# Mutating a minibinder against a Rheinheimera response regulator

The target is a response regulator from Rheinheimera, or possibly one domain of it.

Target sequence: MTVRVLILDDSKICRIFLANYLQDLLPKAQIIQAESGDDAVAQAAKNDIQLAILDYNVPDLTGLLVANKIRQSQPGCELALLTANLMRSVEEQAEESGVRYYRKPITADVTRQILQDSHFI

Starting binder sequence: RTMMERVIAGFPPKEAALLKELVPLIVRGQIDEAEEVVRKSGSQVGAEFFERFMASDEYRQMAADYRNANQ

A model of the two together, with the target as the first chain:
């Protein structure tokens, strides 16, 4: 079974770092990159996604709104919020929504934790 | 290939060349010179890369690994 991971971040640098960490930790994963919330939702509608890693601050939507939309179309998709946004309210909203919250910077350690918590490694 | 080489390879040639110029300056602690390179380039990619380099020891280590491999 191929694991498809959707990553949403409007920063190309963030997407490239995260994609490289994911490939190191899960070499057979197929990585789908999105730079806006609408693009992420569209990709999730077209592809079977097992894990979505979402930044909170994107130009058109919040990452939590995207997570909720993806859950509606793919209820088995693991959801992780990975963001530099340190507001307690964002962390609390993620927790209330059942979306795991992780903090940037994007590192091997945080990427490994997301994959472990999602049971892919 | 080092992780930094893989990251740089994800960019178009002009931006990749800028990052290759920037990494040795950052590793040597020549931060003012690195900022000047970013400023003169006008590159959003360069500015964001510099900012992220300052955010993490892991990114600094990746830059150091790249420099050593390319001496």
């Amino acid at each position: 079974m191929t694991v498809r991971v959707l990553i949403l971040d409007d920063s190309k640098i963030c997407r490239i770092f995260l994609a490289n960490y994911l490939q190191d930790l899960l070499p057979k994963a197929q990585i789908i990159q999105a730079e806006s919330g609408d693009d992420a939702v569209a990709q999730a509608a077209k592809n079977d996604i097992q894990l979505a890693i979402l930044d909170y601050n994107v130009p058109d939507l919040t990452g939590l709104l995207v997570a909720n939309k993806i859950r509606q179309s793919q209820p088995g998709c693991e959801l992780a919020l990975l963001t530099a946004n340190l507001m307690r309210s964002v962390e609390e909203q993620a927790e209330e929504s059942g979306v795991r919250y992780y903090r940037k910077p994007i590192t091997a350690d945080v990427t490994r934790q997301i994959l472990q918590d999602s049971h892919f490694i | 290939r080092t992780m930094m080489e893989r990251v740089i390879a994800g960019f178009p040639p002009k931006e990749a060349a800028l990052l290759k110029e920037l990494v040795p300056l950052i590793v040597r602690g020549q931060i003012d010179e690195a900022e000047e390179v970013v400023r003169k380039s006008g590159s959003q990619v360069g500015a964001e890369f510099f900012e992220r380099f300052m955010a993490s020891d892991e990114y600094r280590q990746m830059a150091a690994d790249y420099r050593n491999a390319n001496q």

Every structure here is a prediction, and every effect on binding is a computational judgment of the modelled interface, not a measurement.

## 1. What does Glu58→Asp do in the binder?

Result: The predicted effect is negative. The mutation keeps the negative charge in the binder's fifth helix but shortens the side chain by one carbon. Neither the starting design nor this variant can be placed reliably on the target, so no particular contact explains the drop. The starting design remains the current lead.

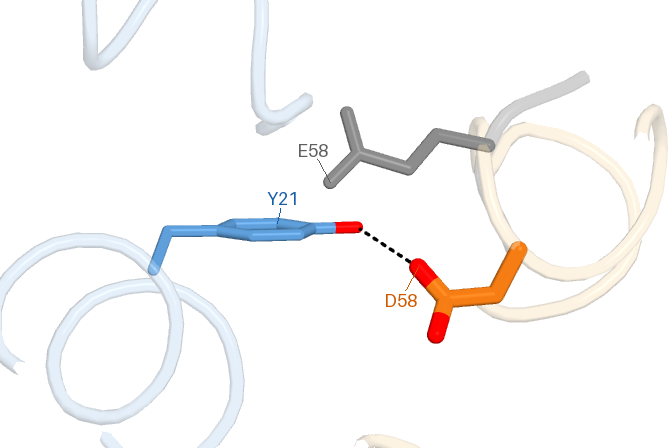
Glu58→Asp near target Tyr21, with the old binder laid onto the new pose, the old side chain in gray, the new one in orange and target residues in blue. Throughout, dashed lines are the polar contacts of just the one model drawn; the text follows the consensus of the predictions, so the two can differ.

## 2. How does Gln71→Asn compare?

Result: This variant has a negative predicted effect and is set aside. Gln71 is the binder's last residue, in a loop, and asparagine offers the same amide on a shorter stem. The binding pose is uncertain with either residue, which leaves the loss unexplained.

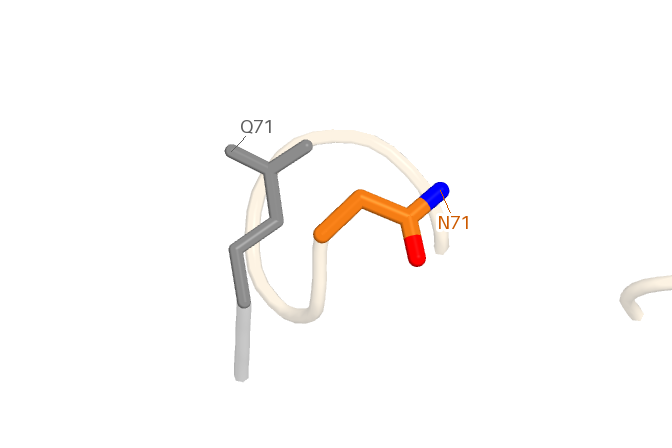
Gln71→Asn, with no target residue close enough to be drawn.

## 3. What happens with Pro12→Ile/Glu48→Tyr?

Result: Together they have a negative predicted effect, and neither is kept. One mutation frees a binder loop from proline's rigid ring, while the other replaces an acid in the fourth helix with an aromatic side chain. There is no dependable pose before or after, and the two contributions cannot be separated.

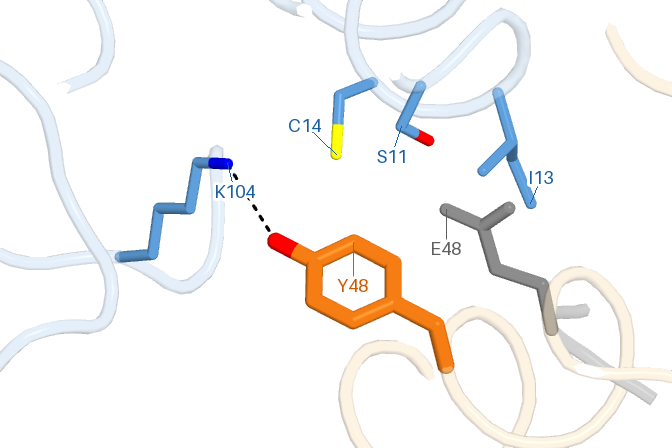
Glu48→Tyr with target Ser11, Ile13, Cys14 and Lys104.

## 4. What is the effect of Tyr59→His?

Result: The predicted effect is neutral, so the current lead stays. Histidine puts a smaller, more polar ring in the binder's fifth helix. Tyr59 has no reliable pose to compare against, and His59 makes no consistent contact with the target, which fits the lack of change.

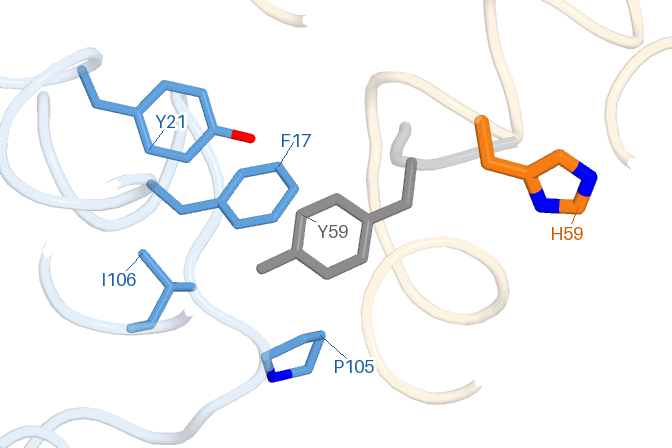
Tyr59→His with target Phe17, Tyr21, Pro105 and Ile106.

## 5. How does the binder respond to Ser56→Glu?

Result: The effect on predicted binding is negative, and serine stays. Position 56 lies in the loop between the binder's fourth and fifth helices. Glutamate adds a negative charge just before binder Asp57 and Glu58, which could be unfavorable, but neither version docks clearly enough to check that idea.

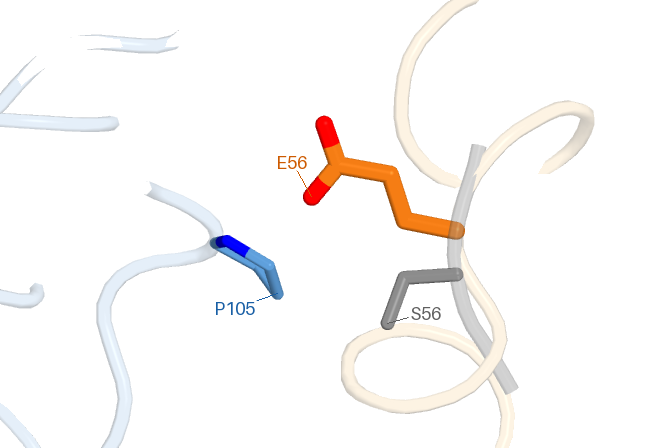
Ser56→Glu near target Pro105, with the old binder laid onto the new pose.

## 6. What comes of Phe11→Met?

Result: The predicted effect is negative, so the mutation is dropped. This position, in the loop after the binder's first helix, stays hydrophobic but trades a flat, rigid ring for a flexible chain. Shape may matter here, though both poses are too uncertain to show how.

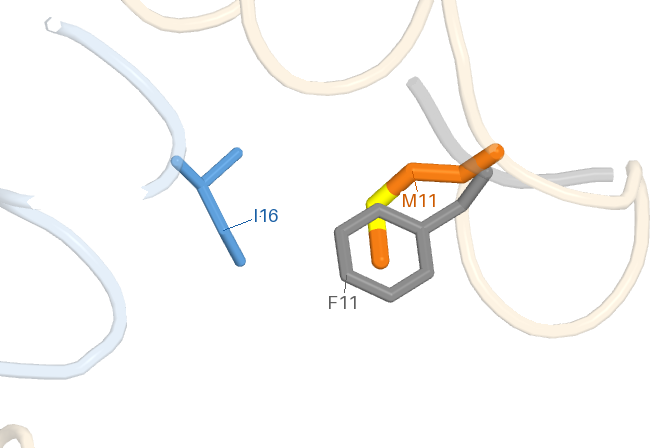
Phe11→Met near target Ile16, with the old binder laid onto the new pose.

## 7. What does Val7→Leu change?

Result: Leucine has a negative predicted effect and is not kept. It adds a carbon to a side chain in the binder's first helix and moves the branch point away from the backbone. Leucine generally suits helices better than valine, but that is not enough here. Neither design has trustworthy contacts to interpret.

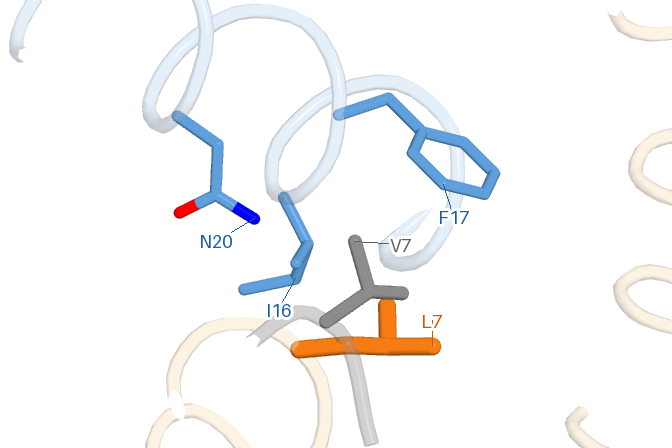
Val7→Leu with target Ile16, Phe17 and Asn20.

## 8. How does Val7→Ala/Tyr59→Leu fare?

Result: The pair is negative for predicted binding and is discarded. Binder position 7 shrinks to a methyl group, and position 59 loses its ring and hydroxyl. The pose remains unresolved. Variants with a larger and a smaller residue at 7 have now both lost ground, hinting that valine is a good size, although Leu59 could account for this result.

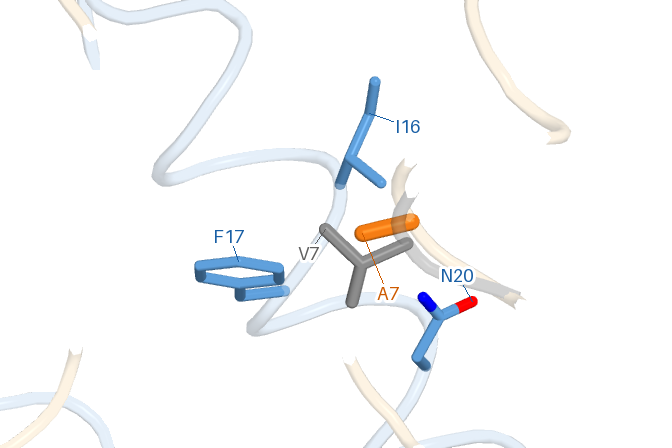
Val7→Ala with target Ile16, Phe17 and Asn20.

## 9. What follows from Phe49→Met?

Result: The predicted effect is negative, leaving the starting design as the current lead. Methionine removes an aromatic ring from the binder's fourth helix. That could alter packing within the binder or against the target, and without a settled pose the two cannot be told apart.

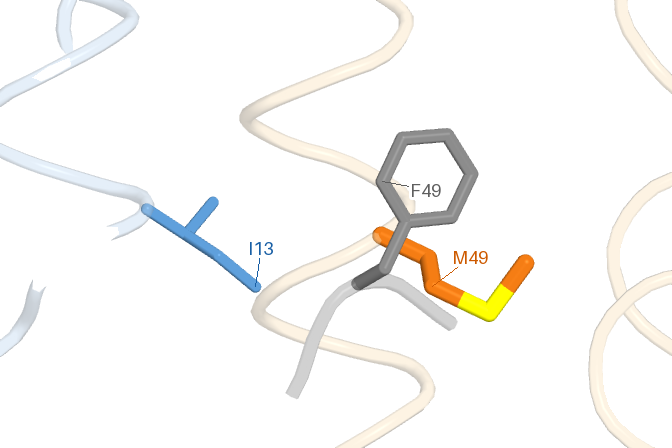
Phe49→Met near target Ile13.

## 10. What happens with Leu19→Met?

Result: The predicted effect is positive, and this variant becomes the current lead. With leucine at this position in its second helix, the binder has no reliable placement. With methionine it has a readable pose, in which Met19 just grazes target Ile13.

So light a touch hardly explains the gain. The unbranched, flexible side chain may instead help the binder's helices settle into an arrangement that suits the target.

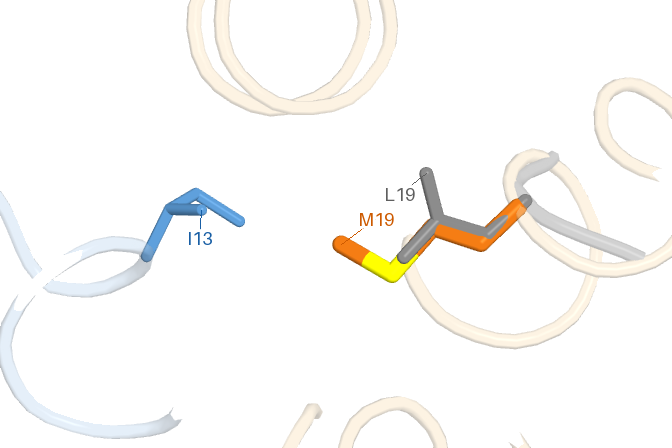
Leu19→Met near target Ile13.

## 11. How does Gly10→Glu/Phe50→Met compare?

Result: The combination has a positive predicted effect and is carried forward as the current lead. Gly10, in the binder's first helix, only brushes target Lys12. Glu10 forms a backbone hydrogen bond with that lysine and packs against target Ile16. Binder position 50, in the fourth helix, has no persistent target contact with either residue, while neighboring Phe49 loses its packing on target Ile13.

Glutamate favors a helix more than glycine does, and its carbon stem can rest against a nonpolar group such as isoleucine. That makes Glu10 a plausible source of the gain, but Met50 could contribute through the fold, and neither is tested alone.

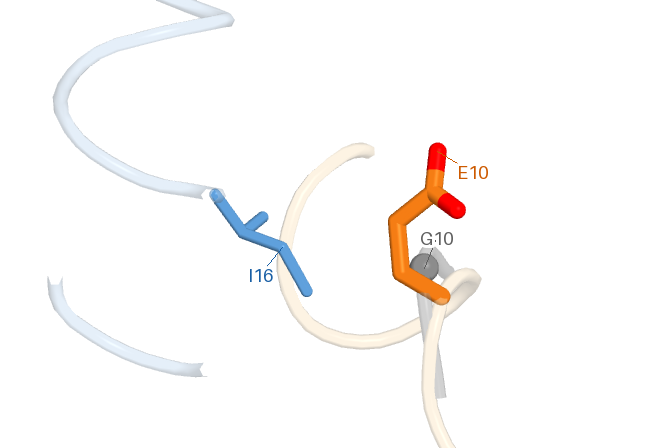
Gly10→Glu beside target Ile16.

## 12. What is the effect of Arg6→Gln/Val45→Lys?

Result: The predicted effect is strongly negative, and both mutations are dropped. In the current lead, Arg6 of the binder's first helix hydrogen bonds to target Asn20 and forms a salt bridge with target Asp24. Binder Val45, in the fourth helix, lightly touches target Ile13. The variant no longer docks convincingly.

Glutamine can make hydrogen bonds but has no charge for a salt bridge, and lysine brings a charge close to a hydrophobic residue. Either change could be responsible.

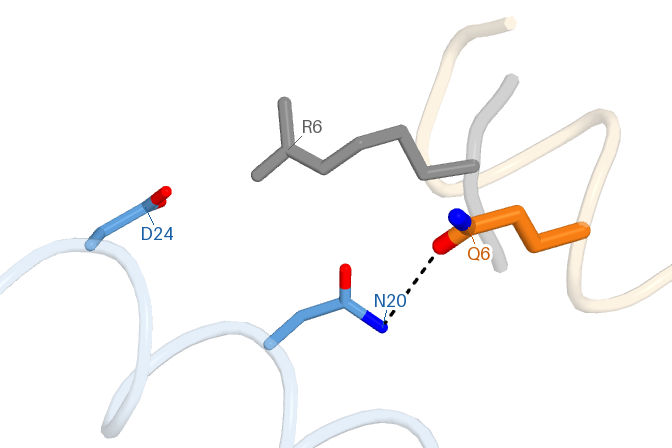
Arg6→Gln with target Asn20 and Asp24.

## 13. What does Asp57→Tyr do?

Result: Tyrosine has a negative predicted effect, so aspartate stays. Asp57, in the binder's fifth helix, packs on target Thr107 and sits near the like charge of target Asp109. Tyr57 keeps the packing and removes that charge pairing, while binder Phe49 regains its packing on target Ile13.

These changes look helpful, so the contacts do not explain the outcome. Removing an apparent repulsion is no guarantee of a better design.

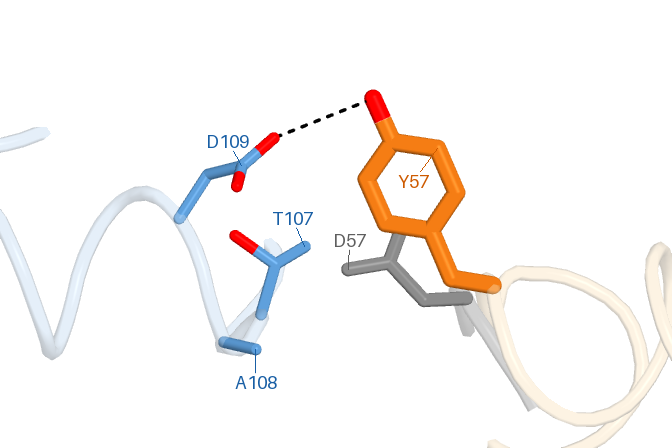
Asp57→Tyr with target Thr107, Ala108 and Asp109.

## 14. What comes of Phe49→Leu/Phe53→Arg?

Result: The net predicted effect is negative, and the current lead is unchanged. Both mutations sit in the binder's fourth helix. Leu49 packs on target Ile13, which Phe49 only skims, and position 53 makes no lasting target contact before or after.

Other contacts shift. Binder Asp57 gains packing on target Pro105 and moves away from target Asp109. Binder Glu58 gains packing on target Ile106 but loses its hydrogen bond to target Tyr21, and binder Arg52 stops packing on target Ile13. Removing two aromatic rings may disturb the helix's seating, though neither mutation can be singled out.

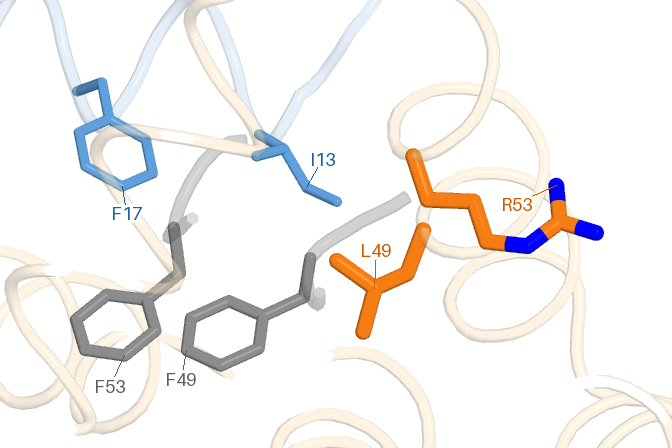
Phe49→Leu/Phe53→Arg with target Ile13 and Phe17.

## 15. How does Ala9→Ser fare?

Result: Predicted binding is essentially unchanged, and the mutation is not adopted. Serine adds a hydroxyl to a small side chain in the binder's first helix. Neither residue engages the target consistently, which probably explains the tolerance.

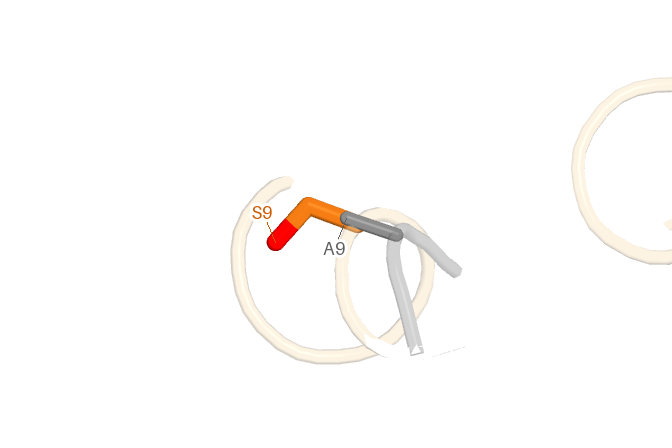
Ala9→Ser, with no target residue near enough to be shown.

## 16. How does the binder respond to Glu58→Lys?

Result: The predicted effect is sharply negative, so glutamate is retained. Binder Glu58 packs against target Tyr21 and hydrogen bonds to it, whereas the lysine variant has no dependable pose.

Lysine reverses the charge and cannot accept a hydrogen bond as a carboxylate does. Since the shorter aspartate also fares worse in the starting design, both length and charge may matter here, whether at the interface or within the binder.

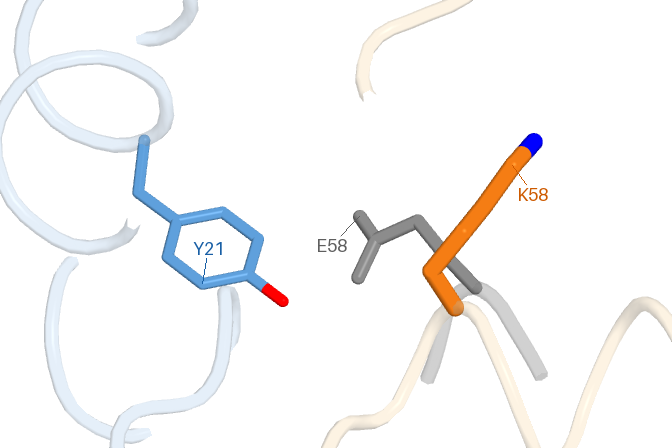
Glu58→Lys near target Tyr21.

## 17. What happens with Arg6→Met/Phe53→Gln?

Result: This pair has a large negative predicted effect and is set aside. Methionine keeps much of binder Arg6's length but cannot reproduce its hydrogen bond to target Asn20 or its salt bridge with target Asp24. Binder Phe53 has no regular target contact to lose, though it may support the fold. The pose becomes uncertain, and the blame could lie with either mutation.

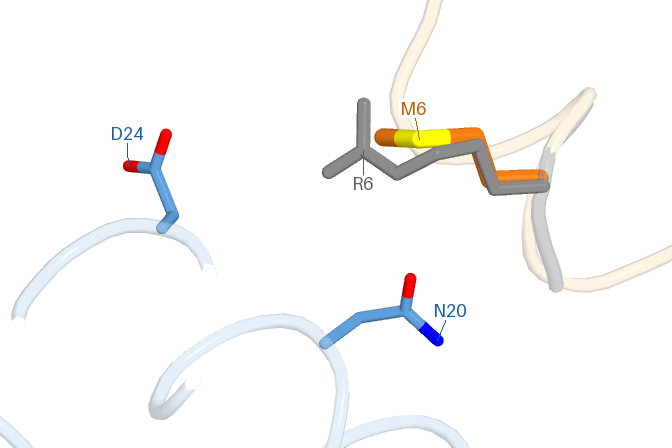
Arg6→Met with target Asn20 and Asp24.

## 18. What does Arg6→His change?

Result: On its own, this mutation has a strongly negative predicted effect, and arginine stays. The links from binder Arg6 to target Asn20 and Asp24 give way to a complex with no clear pose. Histidine is shorter and mostly uncharged at neutral pH.

This variant isolates position 6. Together with the glutamine and methionine variants, it suggests that the site needs arginine's combination of reach, positive charge and hydrogen bond donors.

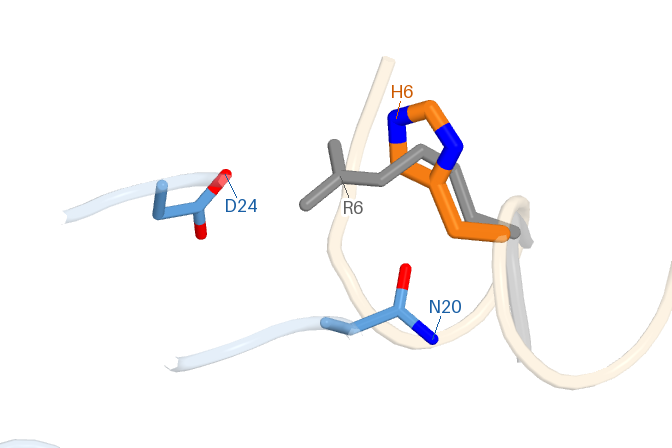
Arg6→His with target Asn20 and Asp24.

## 19. What is the effect of Arg52→Leu?

Result: The predicted effect is strongly positive, and the variant takes over as the current lead. Arg52, in the binder's fourth helix, packs on target Ile13 and Cys14 but holds its positive charge near target Lys104. Leu52 keeps both packing contacts, adds target Phe17 and Ile106, and removes the pairing of like charges. Binder Phe49 also gains packing on target Phe17.

The likely reason is that this patch is hydrophobic, and leucine fills it without bringing a charge along. Elsewhere, binder Asp57 moves away from target Asp109, and binder Glu58 loses both its hydrogen bond and its packing with target Tyr21. Those Glu58 contacts therefore appear dispensable in this pose.

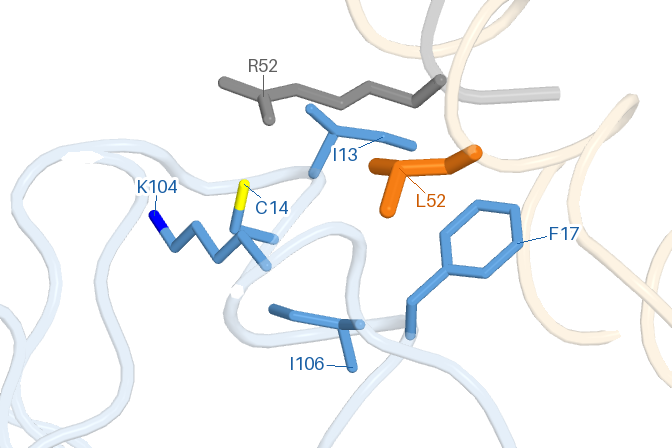
Arg52→Leu with target Ile13, Cys14, Phe17, Lys104 and Ile106.

## The final design

The best design overall carries Gly10→Glu/Leu19→Met/Phe50→Met/Arg52→Leu. Its predicted binding is far better than that of the starting design, and its interface is modelled with confidence.

Final binder sequence: RTMMERVIAEFPPKEAALMKELVPLIVRGQIDEAEEVVRKSGSQVGAEFMELFMASDEYRQMAADYRNANQ

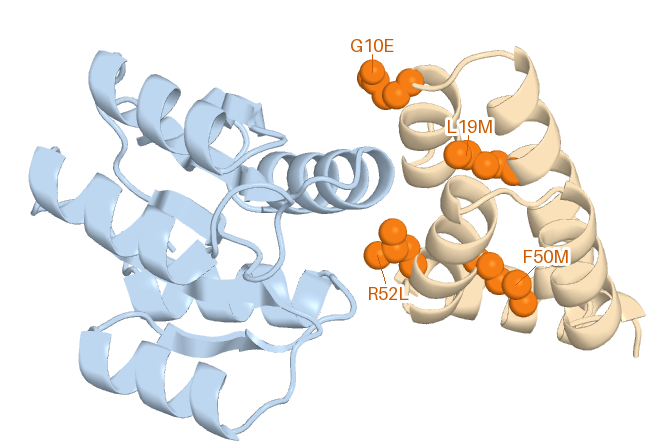
The whole final complex, with the target in pale blue, the binder in pale orange and the side chains that differ from the start as orange spheres.

## What this target wants from a binder

The predictions favor hydrophobic side chains covering the target's helical patch of Ile13, Cys14, Ile16 and Phe17, along with loop residue Ile106. From the binder's fourth helix, Leu52 packs on all of these but Ile16, and Phe49 covers Ile13 and Phe17. From its first helix, Met3, Met4 and Val7 converge on target Phe17, with Met3 also reaching target Asn20 and Tyr21, and Val7 reaching target Ile16. Binder Phe11 lies against target Lys12, Ile13 and Ile16, and the small binder Ala55 rests on target Pro105.

Around this core, the predictions favor polar partners, above all arginine at binder position 6 for target Asn20 and Asp24. Binder Glu10 adds a backbone hydrogen bond with target Lys12 and packs on target Ile16. Binder Glu48 hydrogen bonds to target Ser11 while packing on target Ile13. Binder Met19 is worth keeping too, although its benefit seems indirect.

The predictions argue against replacing binder Arg6 and against arginine at position 52, beside target Lys104. Every variant that changes binder Val7, Phe11, Phe49 or Phe53 also fares worse, though several carry a second mutation or lack a reliable pose. Tyrosine at binder position 57 and aspartate or lysine at 58 are disfavored as well, even though the final interface does not depend on direct contacts from either position.